Reading a minibinder interface on a Nitrospirota multidrug transporter

The target is a Nitrospirota multidrug transporter, or possibly one domain of it: MPKNLVILIREDPTHTHRASEAMRIALGLSTGPNPIKIVLLENARQLISEEAYDLPDGEILEKYLPVIKNLEIPIIVPIGSGKTFSFDQEFSIQESTPSQIASLVSQADRVLTF

The starting design is a 76-residue minibinder: SFFSPLFSPKLSKEEVKRRVRLFAAILALIENDDDGRVFDLNDDDQVDRLMDRARSVYGEEYLDKLADKLYKLMNQ

Predicted structure:
């Protein structure tokens, strides 16, 4: 039976390679039978900003982010995030309340945090 | 393919091996109802346990052969 997967990214992509690793893993899993959603918290929200390619892993992200956009992989961020970050609107972005995000994470079959 | 060609070129053989084992561990985790539900990939102990499980589920020989095949394809 397919599993509902959540990839939760909270680490700051200016300080770690884990965010680009998370995107690579999400993309790999998207080719399989399990539905995935990406939750971006804190400074990880920079990954879908208009300035994402200026991040330290920008060159790597140039390989992954266009595919994530094209596949319309759902990206969930906290309500109000669009006021803090200039998001690239080509992503499939959903702003959600803390309780909606908690519900999403609690209902997922598997959660991978980065 | 199972291990997407999105694995970057110019990776060392050891990094390809690590990525193959990590991804296989994640697949094994997804399929096993007896494992926990939430996994922190920032926790080296959790990652080590997942890597050991990948060896148990798929076998070290299979994972090494897959890594060698991917490494060669990426460096053509």
């Amino acid at each position: 039976m397919p599993k509902n997967l959540v990839i939760l990214i909270r680490e700051d992509p200016t300080h770690t390679h884990r965010a680009s690793e998370a995107m690579r893993i999400a993309l790999g899993l998207s080719t399989g039978p399990n539905p995935i959603k990406i939750v971006l918290l804190e400074n990880a929200r920079q990954l879908i900003s208009e300035e994402a390619y200026d991040l330290p892993d920008g060159e790597i992200l140039e390989k992954y982010l266009p595919v994530i956009k094209n596949l319309e992989i759902p990206i969930i961020v906290p309500i109000g995030s669009g006021k803090t970050f200039s998001f690239d609107q080509e992503f499939s972005i959903q702003e959600s309340t803390p309780s909606q995000i908690a519900s999403l994470v609690s209902q997922a079959d598997r959660v991978l945090t980065f | 393919s199972f291990f997407s060609p999105l694995f970057s070129p110019k990776l060392s053989k050891e990094e390809v091996k690590r990525r193959v084992r990590l991804f296989a561990a994640i697949l094994a985790l997804i399929e096993n109802d007896d494992d926990g539900r939430v996994f922190d990939l920032n926790d080296d102990d959790q990652v080590d346990r997942l890597m050991d499980r990948a060896r148990s589920v798929y076998g070290e020989e299979y994972l090494d052969k897959l890594a060698d095949k991917l490494y060669k394809l990426m460096n053509q």

The binder's first helix lies against a target helix carrying E21, R24, I25, G28 and L29. Binder residues 37 to 41 run alongside the target strand from R110 to F114, and a loop near the binder's N-terminus reaches target L27 and Y64. All structures here are predicted, and every binding verdict is computed from them rather than measured. Each round mutates the template, meaning the best design so far.

1. What's the predicted effect of R18V on binding? Negative. Binder R18, on the first helix, forms a salt bridge with target E21, while the short, uncharged valine makes no lasting contact. That attraction apparently outweighs any repulsion from nearby target R24, and the template keeps its arginine.

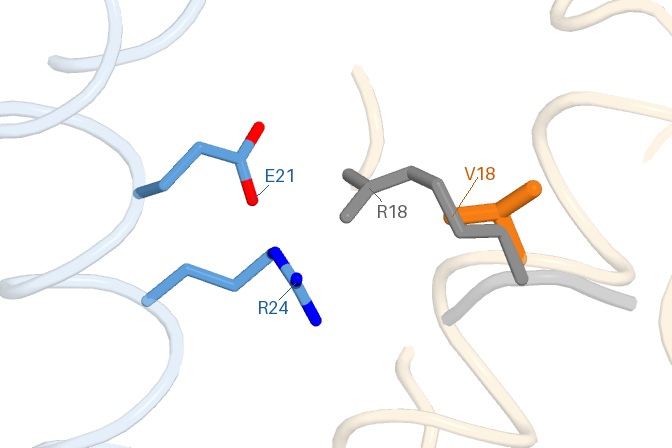
R18V is shown with the old side chain in gray, the new one in orange, and target E21 and R24 in blue. Throughout, dashed lines are the polar contacts of just the one model drawn; the text follows the consensus of the predictions, so the two can differ.

2. How does the I30G variant stack up against the template on predicted binding? Far behind it. Binder I30, late in the helix, rests against target K3 and L5 and makes a backbone hydrogen bond to target R110. The variant cannot be placed confidently on the target. Glycine removes the hydrophobic side chain and may also loosen the helix.

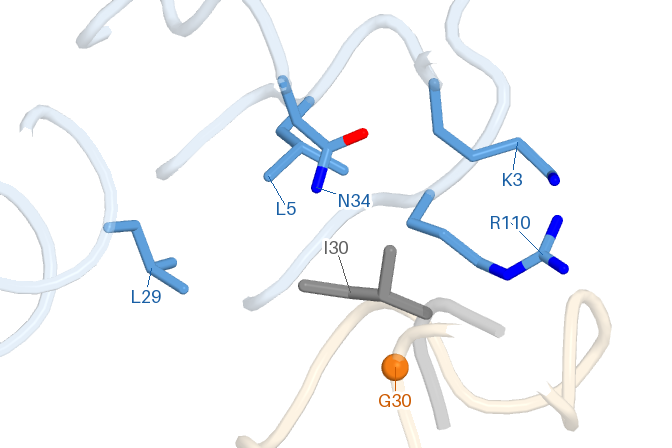
I30G is laid onto the earlier design's pose beside target K3, L5, L29, N34 and R110.

3. What would you predict for target engagement with I30Y and D40L? Probably much weaker engagement. No reliable binding mode emerges. Tyrosine may be too bulky for the space I30 occupies, and leucine cannot reproduce the salt bridge to target R10 or the hydrogen bond to target T113 made by D40 on the binder's strand. Either mutation could be responsible.

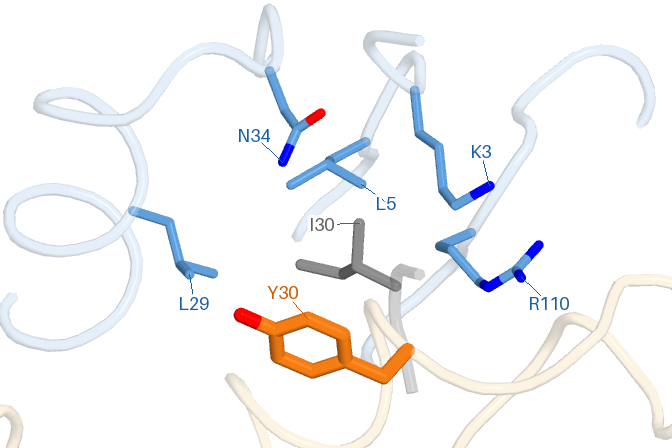
I30Y appears with target K3, L5, L29, N34 and R110.

4. True or false: with L6P, I30M and F39Y, the binder is no longer predicted to bind as well as the template? True, by a wide margin, and its placement becomes uncertain. In the template, loop residue L6 touches target L27 and Y64, and F39 pairs its backbone with target V111 and T113. Replacing I30 again accompanies a large drop, which makes it a suspect, though the three effects cannot be separated.

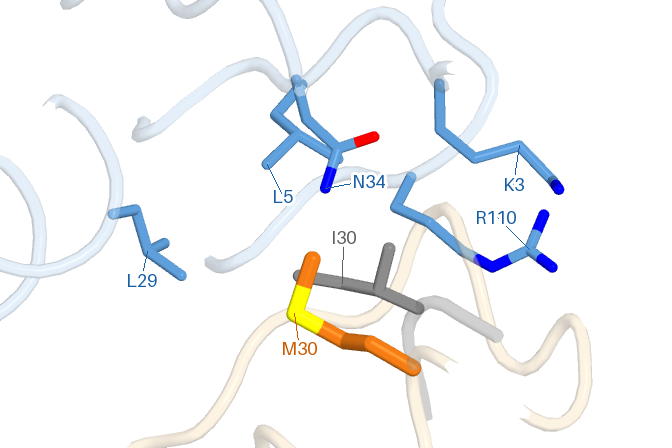
I30M is overlaid on the earlier design's pose near target K3, L5, L29, N34 and R110.

5. What's the modelled effect of S8P, L29W and F39P on binding? Negative, and strongly so. Binder S8 only grazes target K63, and binder L29 makes a backbone hydrogen bond to target R110. The variant has no trustworthy pose to compare, but F39P is a plausible culprit, since proline lacks the amide hydrogen that strand pairing uses.

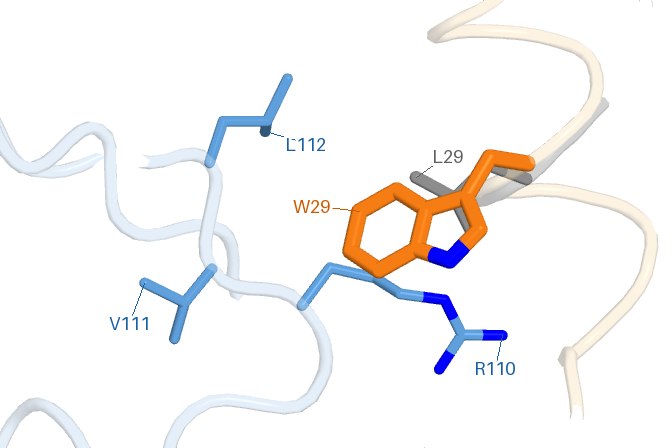
L29W is drawn with target R110, V111 and L112.

6. Where does the F7Y variant stand against the template on predicted binding? Roughly level. F7, in the binder's N-terminal loop, only brushes target R24, and tyrosine holds no consistent contact. There seems to be little for the added hydroxyl to disturb, and the template stays as it is.

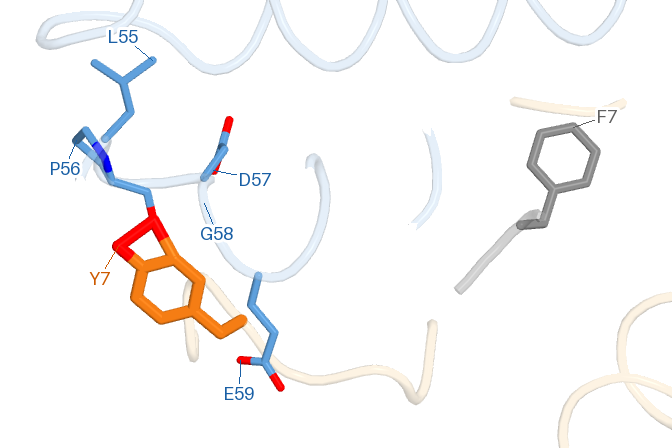
F7Y is shown with the old binder laid onto the new pose, near target L55, P56, D57, G58 and E59.

7. What consequence would you expect from N32M and D40N for target engagement? Probably far weaker engagement. Binder loop position 32 keeps its backbone hydrogen bond to target R110. Neutral N40, however, loses the salt bridge to target R10 and scarcely reaches target T113. Elsewhere, binder I30 slips off target K3, while binder N42 gains a hydrogen bond to target E11. The lost charge is the likelier cause, although it is not tested alone.

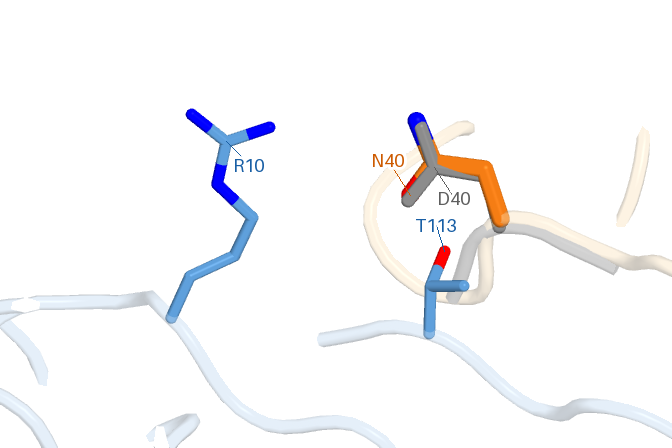
D40N appears beside target R10 and T113.

8. True or false: with L29W alone, predicted binding falls short of the template's? False; it is now predicted to bind better. Tryptophan keeps this helix position's backbone hydrogen bond to target R110 and adds packing against target R110, V111 and L112. Its broad ring seems to cover strand surface that leucine misses, outweighing some packing lost elsewhere. This variant becomes the template, and the drop in round 5 now points toward the prolines.

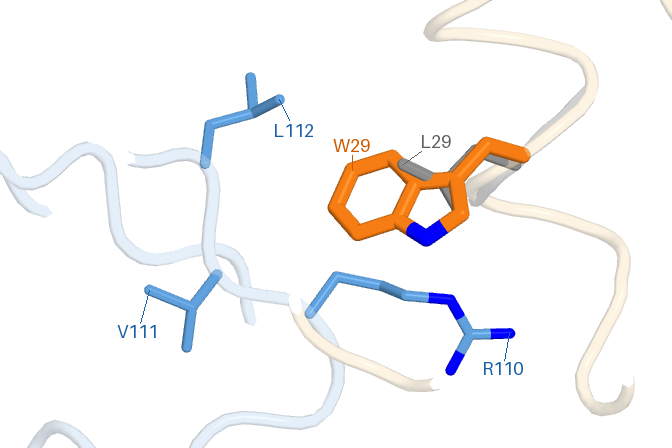
L29W is shown against target R110, V111 and L112.

9. What's the computed effect of F23I on binding? Negative, and the loss is large. Binder F23, in the middle of the helix, lies over target G28 and L29, whereas isoleucine meets target I25 instead. A glycine leaves a shallow hollow on a helix surface, which a flat ring probably fills better than a short, branched side chain.

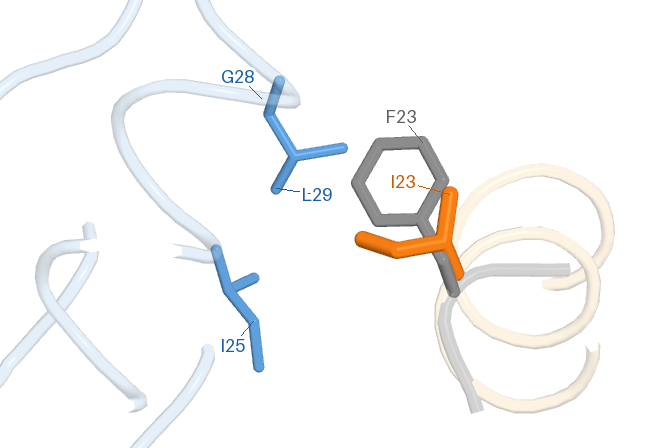
F23I is drawn with target I25, G28 and L29.

10. How does a variant with P9E, A25G and N32S compare with the template on predicted binding? Ahead of it, so all three carry forward. Binder loop position 9 moves from target K63 to I60, and S32 makes a backbone hydrogen bond to target R110, which N32 only skims in the template. Helix position 25 has no regular contact either way. Binder I30 also gains contacts with target K3 and R110, suggesting a subtle reseating that no single mutation can claim.

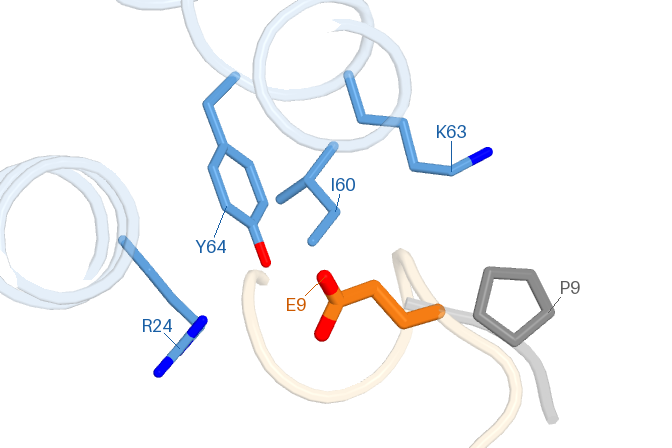
P9E appears among target R24, I60, K63 and Y64.

11. What do you predict R21Y and G36V do to target engagement? Probably strengthen it, and both join the template. Binder helix position 21 has no stable target contact before or after, and V36, in a loop, just reaches target R110. Binder W29 regains packing on target V111, while binder I30 trades some contacts for packing on target L29. These shifts do not clearly explain the gain.

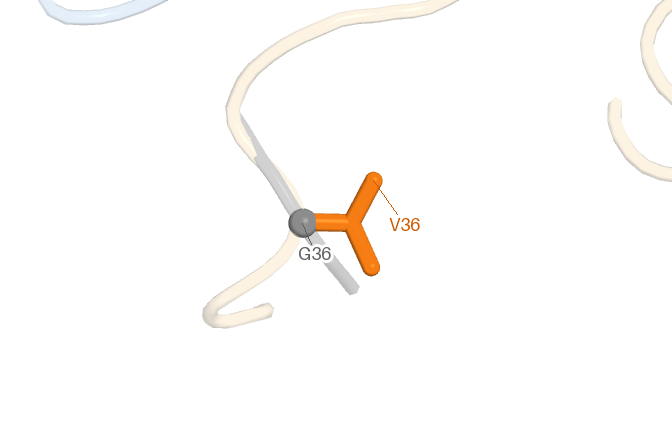
G36V is shown with no target residue close enough to draw.

12. True or false: with F39K, the binder is expected to bind less well than the template? False; it is predicted to bind about as well. Lysine preserves the backbone hydrogen bonds to target V111 and T113, so this strand position appears to work mainly through its main chain. The template keeps F39.

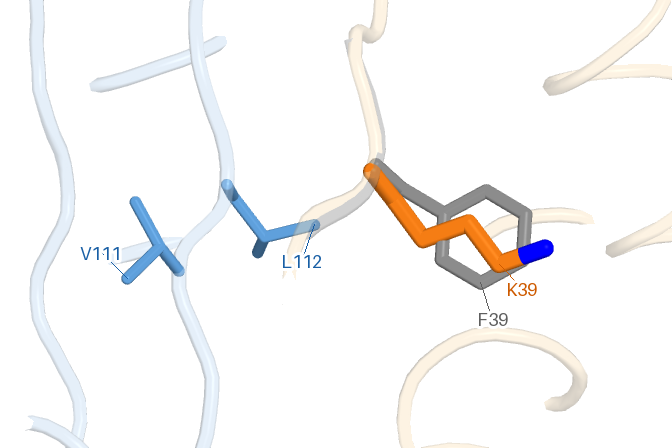
F39K is drawn beside target V111 and L112.

13. What's the predicted effect of P5F, L6F and N42S on binding? Neutral. In the binder's loop, F5 adds target V67 to its contact with L27, and F6 adds target L27 and G28 to R24. Binder S42 still touches target R18 but loses the hydrogen bond to it, along with packing on target E11 and F114. Gains and losses may cancel, or both may matter little. None of the three is kept.

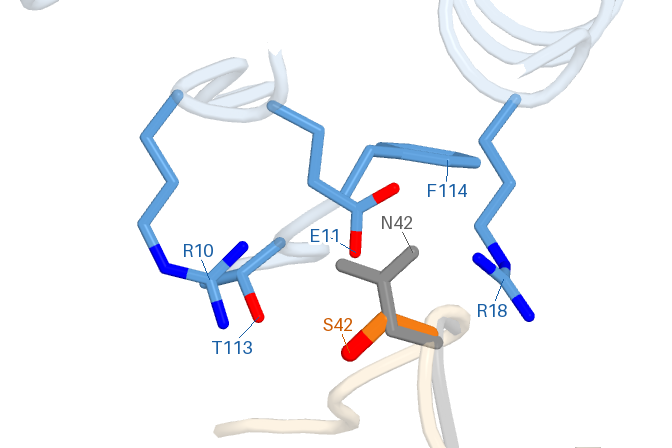
N42S appears with target R10, E11, R18, T113 and F114.

14. How does the S8I variant stack up against the template on modelled binding? Roughly level, so S8 stays. The serine now rests on target K63, and the larger isoleucine reaches target Y64 as well. Extra contact from this loop seems to add little.

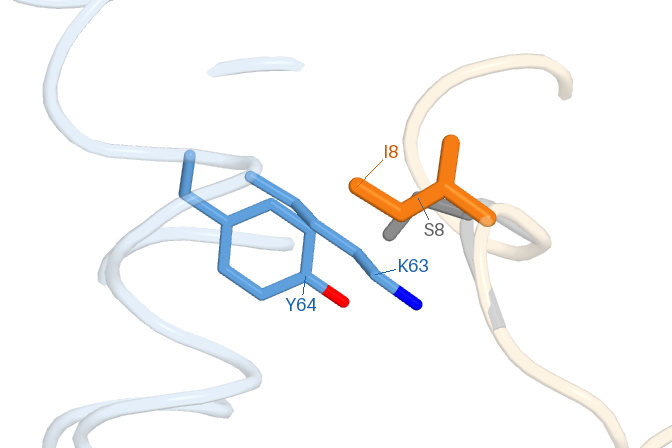
S8I is shown next to target K63 and Y64.

15. What would you predict for target engagement with L22A, F23Y and D33L? Probably weaker engagement. Binder A22 gives up faint contacts with target E21 and I25, and loop position 33 grazes target R110 either way. Binder Y23 leaves target G28 and L29 for I25 and a hydrogen bond to target R24. The resemblance to F23I suggests that leaving this patch is costly, though the other mutations may contribute.

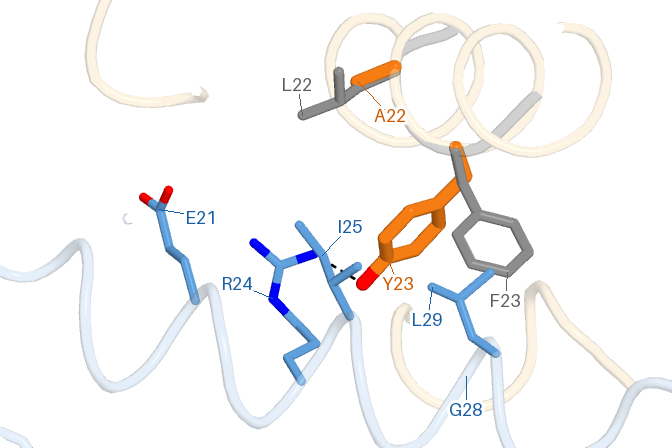
F23Y and L22A are drawn with target E21, R24, I25, G28 and L29.

16. True or false: with E9F and N42S, the binder no longer matches the template in predicted binding? False; the two are about equal. Binder position 9 exchanges a hydrogen bond to target Y64 for packing against target E59 and K63, and S42 again touches only target R18. Both loop positions appear tolerant, unless their effects offset each other. The template is unchanged.

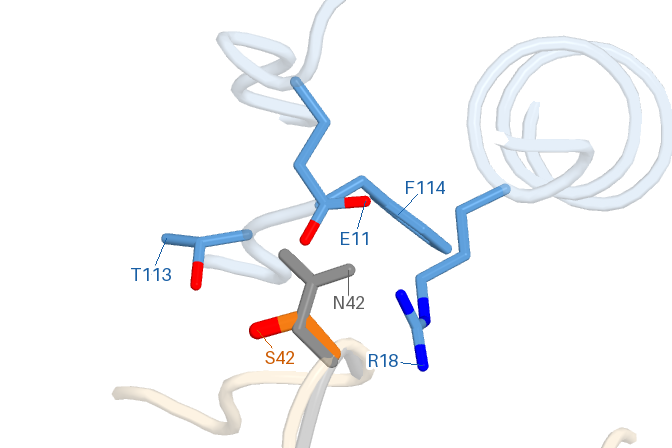
N42S is shown near target E11, R18, T113 and F114.

17. What's the expected effect of D35P and R37K on binding? Neutral, and neither is kept. Binder loop position 35 has no steady partner in either form. Binder R37 hydrogen-bonds to the backbone of target V105, S106 and A108, while lysine keeps only the A108 bond and leans on target D109. Main-chain pairing with target V111 survives, which may be what matters most.

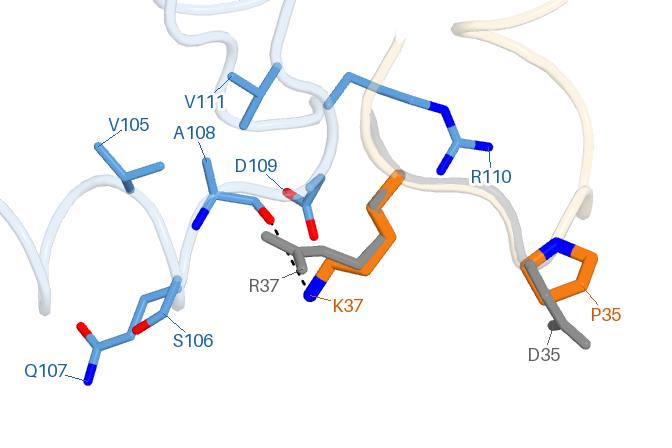
R37K and D35P appear with the target stretch from V105 to V111.

The best design overall is the template from round 11, which carries P9E, R21Y, A25G, L29W, N32S and G36V. Its interface is modelled with confidence, and it ranks far above the start in predicted binding.

Its sequence is: SFFSPLFSEKLSKEEVKRRVYLFAGILAWIESDDDVRVFDLNDDDQVDRLMDRARSVYGEEYLDKLADKLYKLMNQ

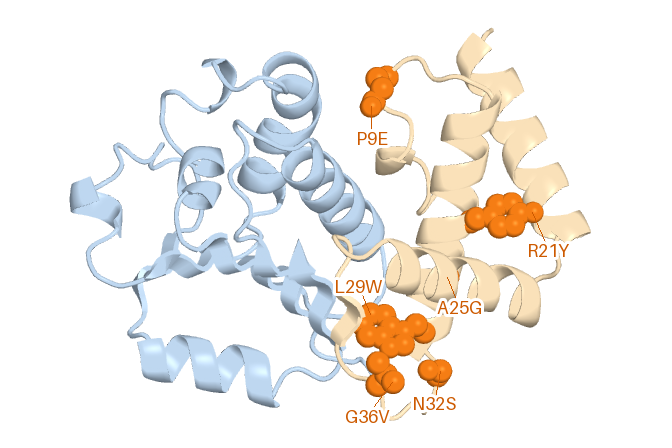
The whole final complex shows the target in pale blue, the binder in pale orange, and side chains that differ from the start as orange spheres.

What does this target want from a binder? The predictions favor a hydrophobic helix face, with phenylalanine at 23 over target G28 and L29, tryptophan at 29 against target R110 to L112, and isoleucine at 30 beside target L5. Binder I26 packs on the same face but is never varied. They also favor arginine at 18, opposite target E21.

Along the target strand, the predictions favor backbone pairing from binder positions 37, 39 and 41, with lysine tolerated at the first two. Aspartate at 40 looks worth keeping, although it is only changed alongside other mutations, and in the final model it hydrogen-bonds to target T113 without the salt bridge. Larger hydrophobic residues in the N-terminal loop bring no clear predicted gain. The changes to avoid are replacing binder F23 or I30, removing the charge at 18 or probably 40, and, by inference, putting proline in the pairing strand.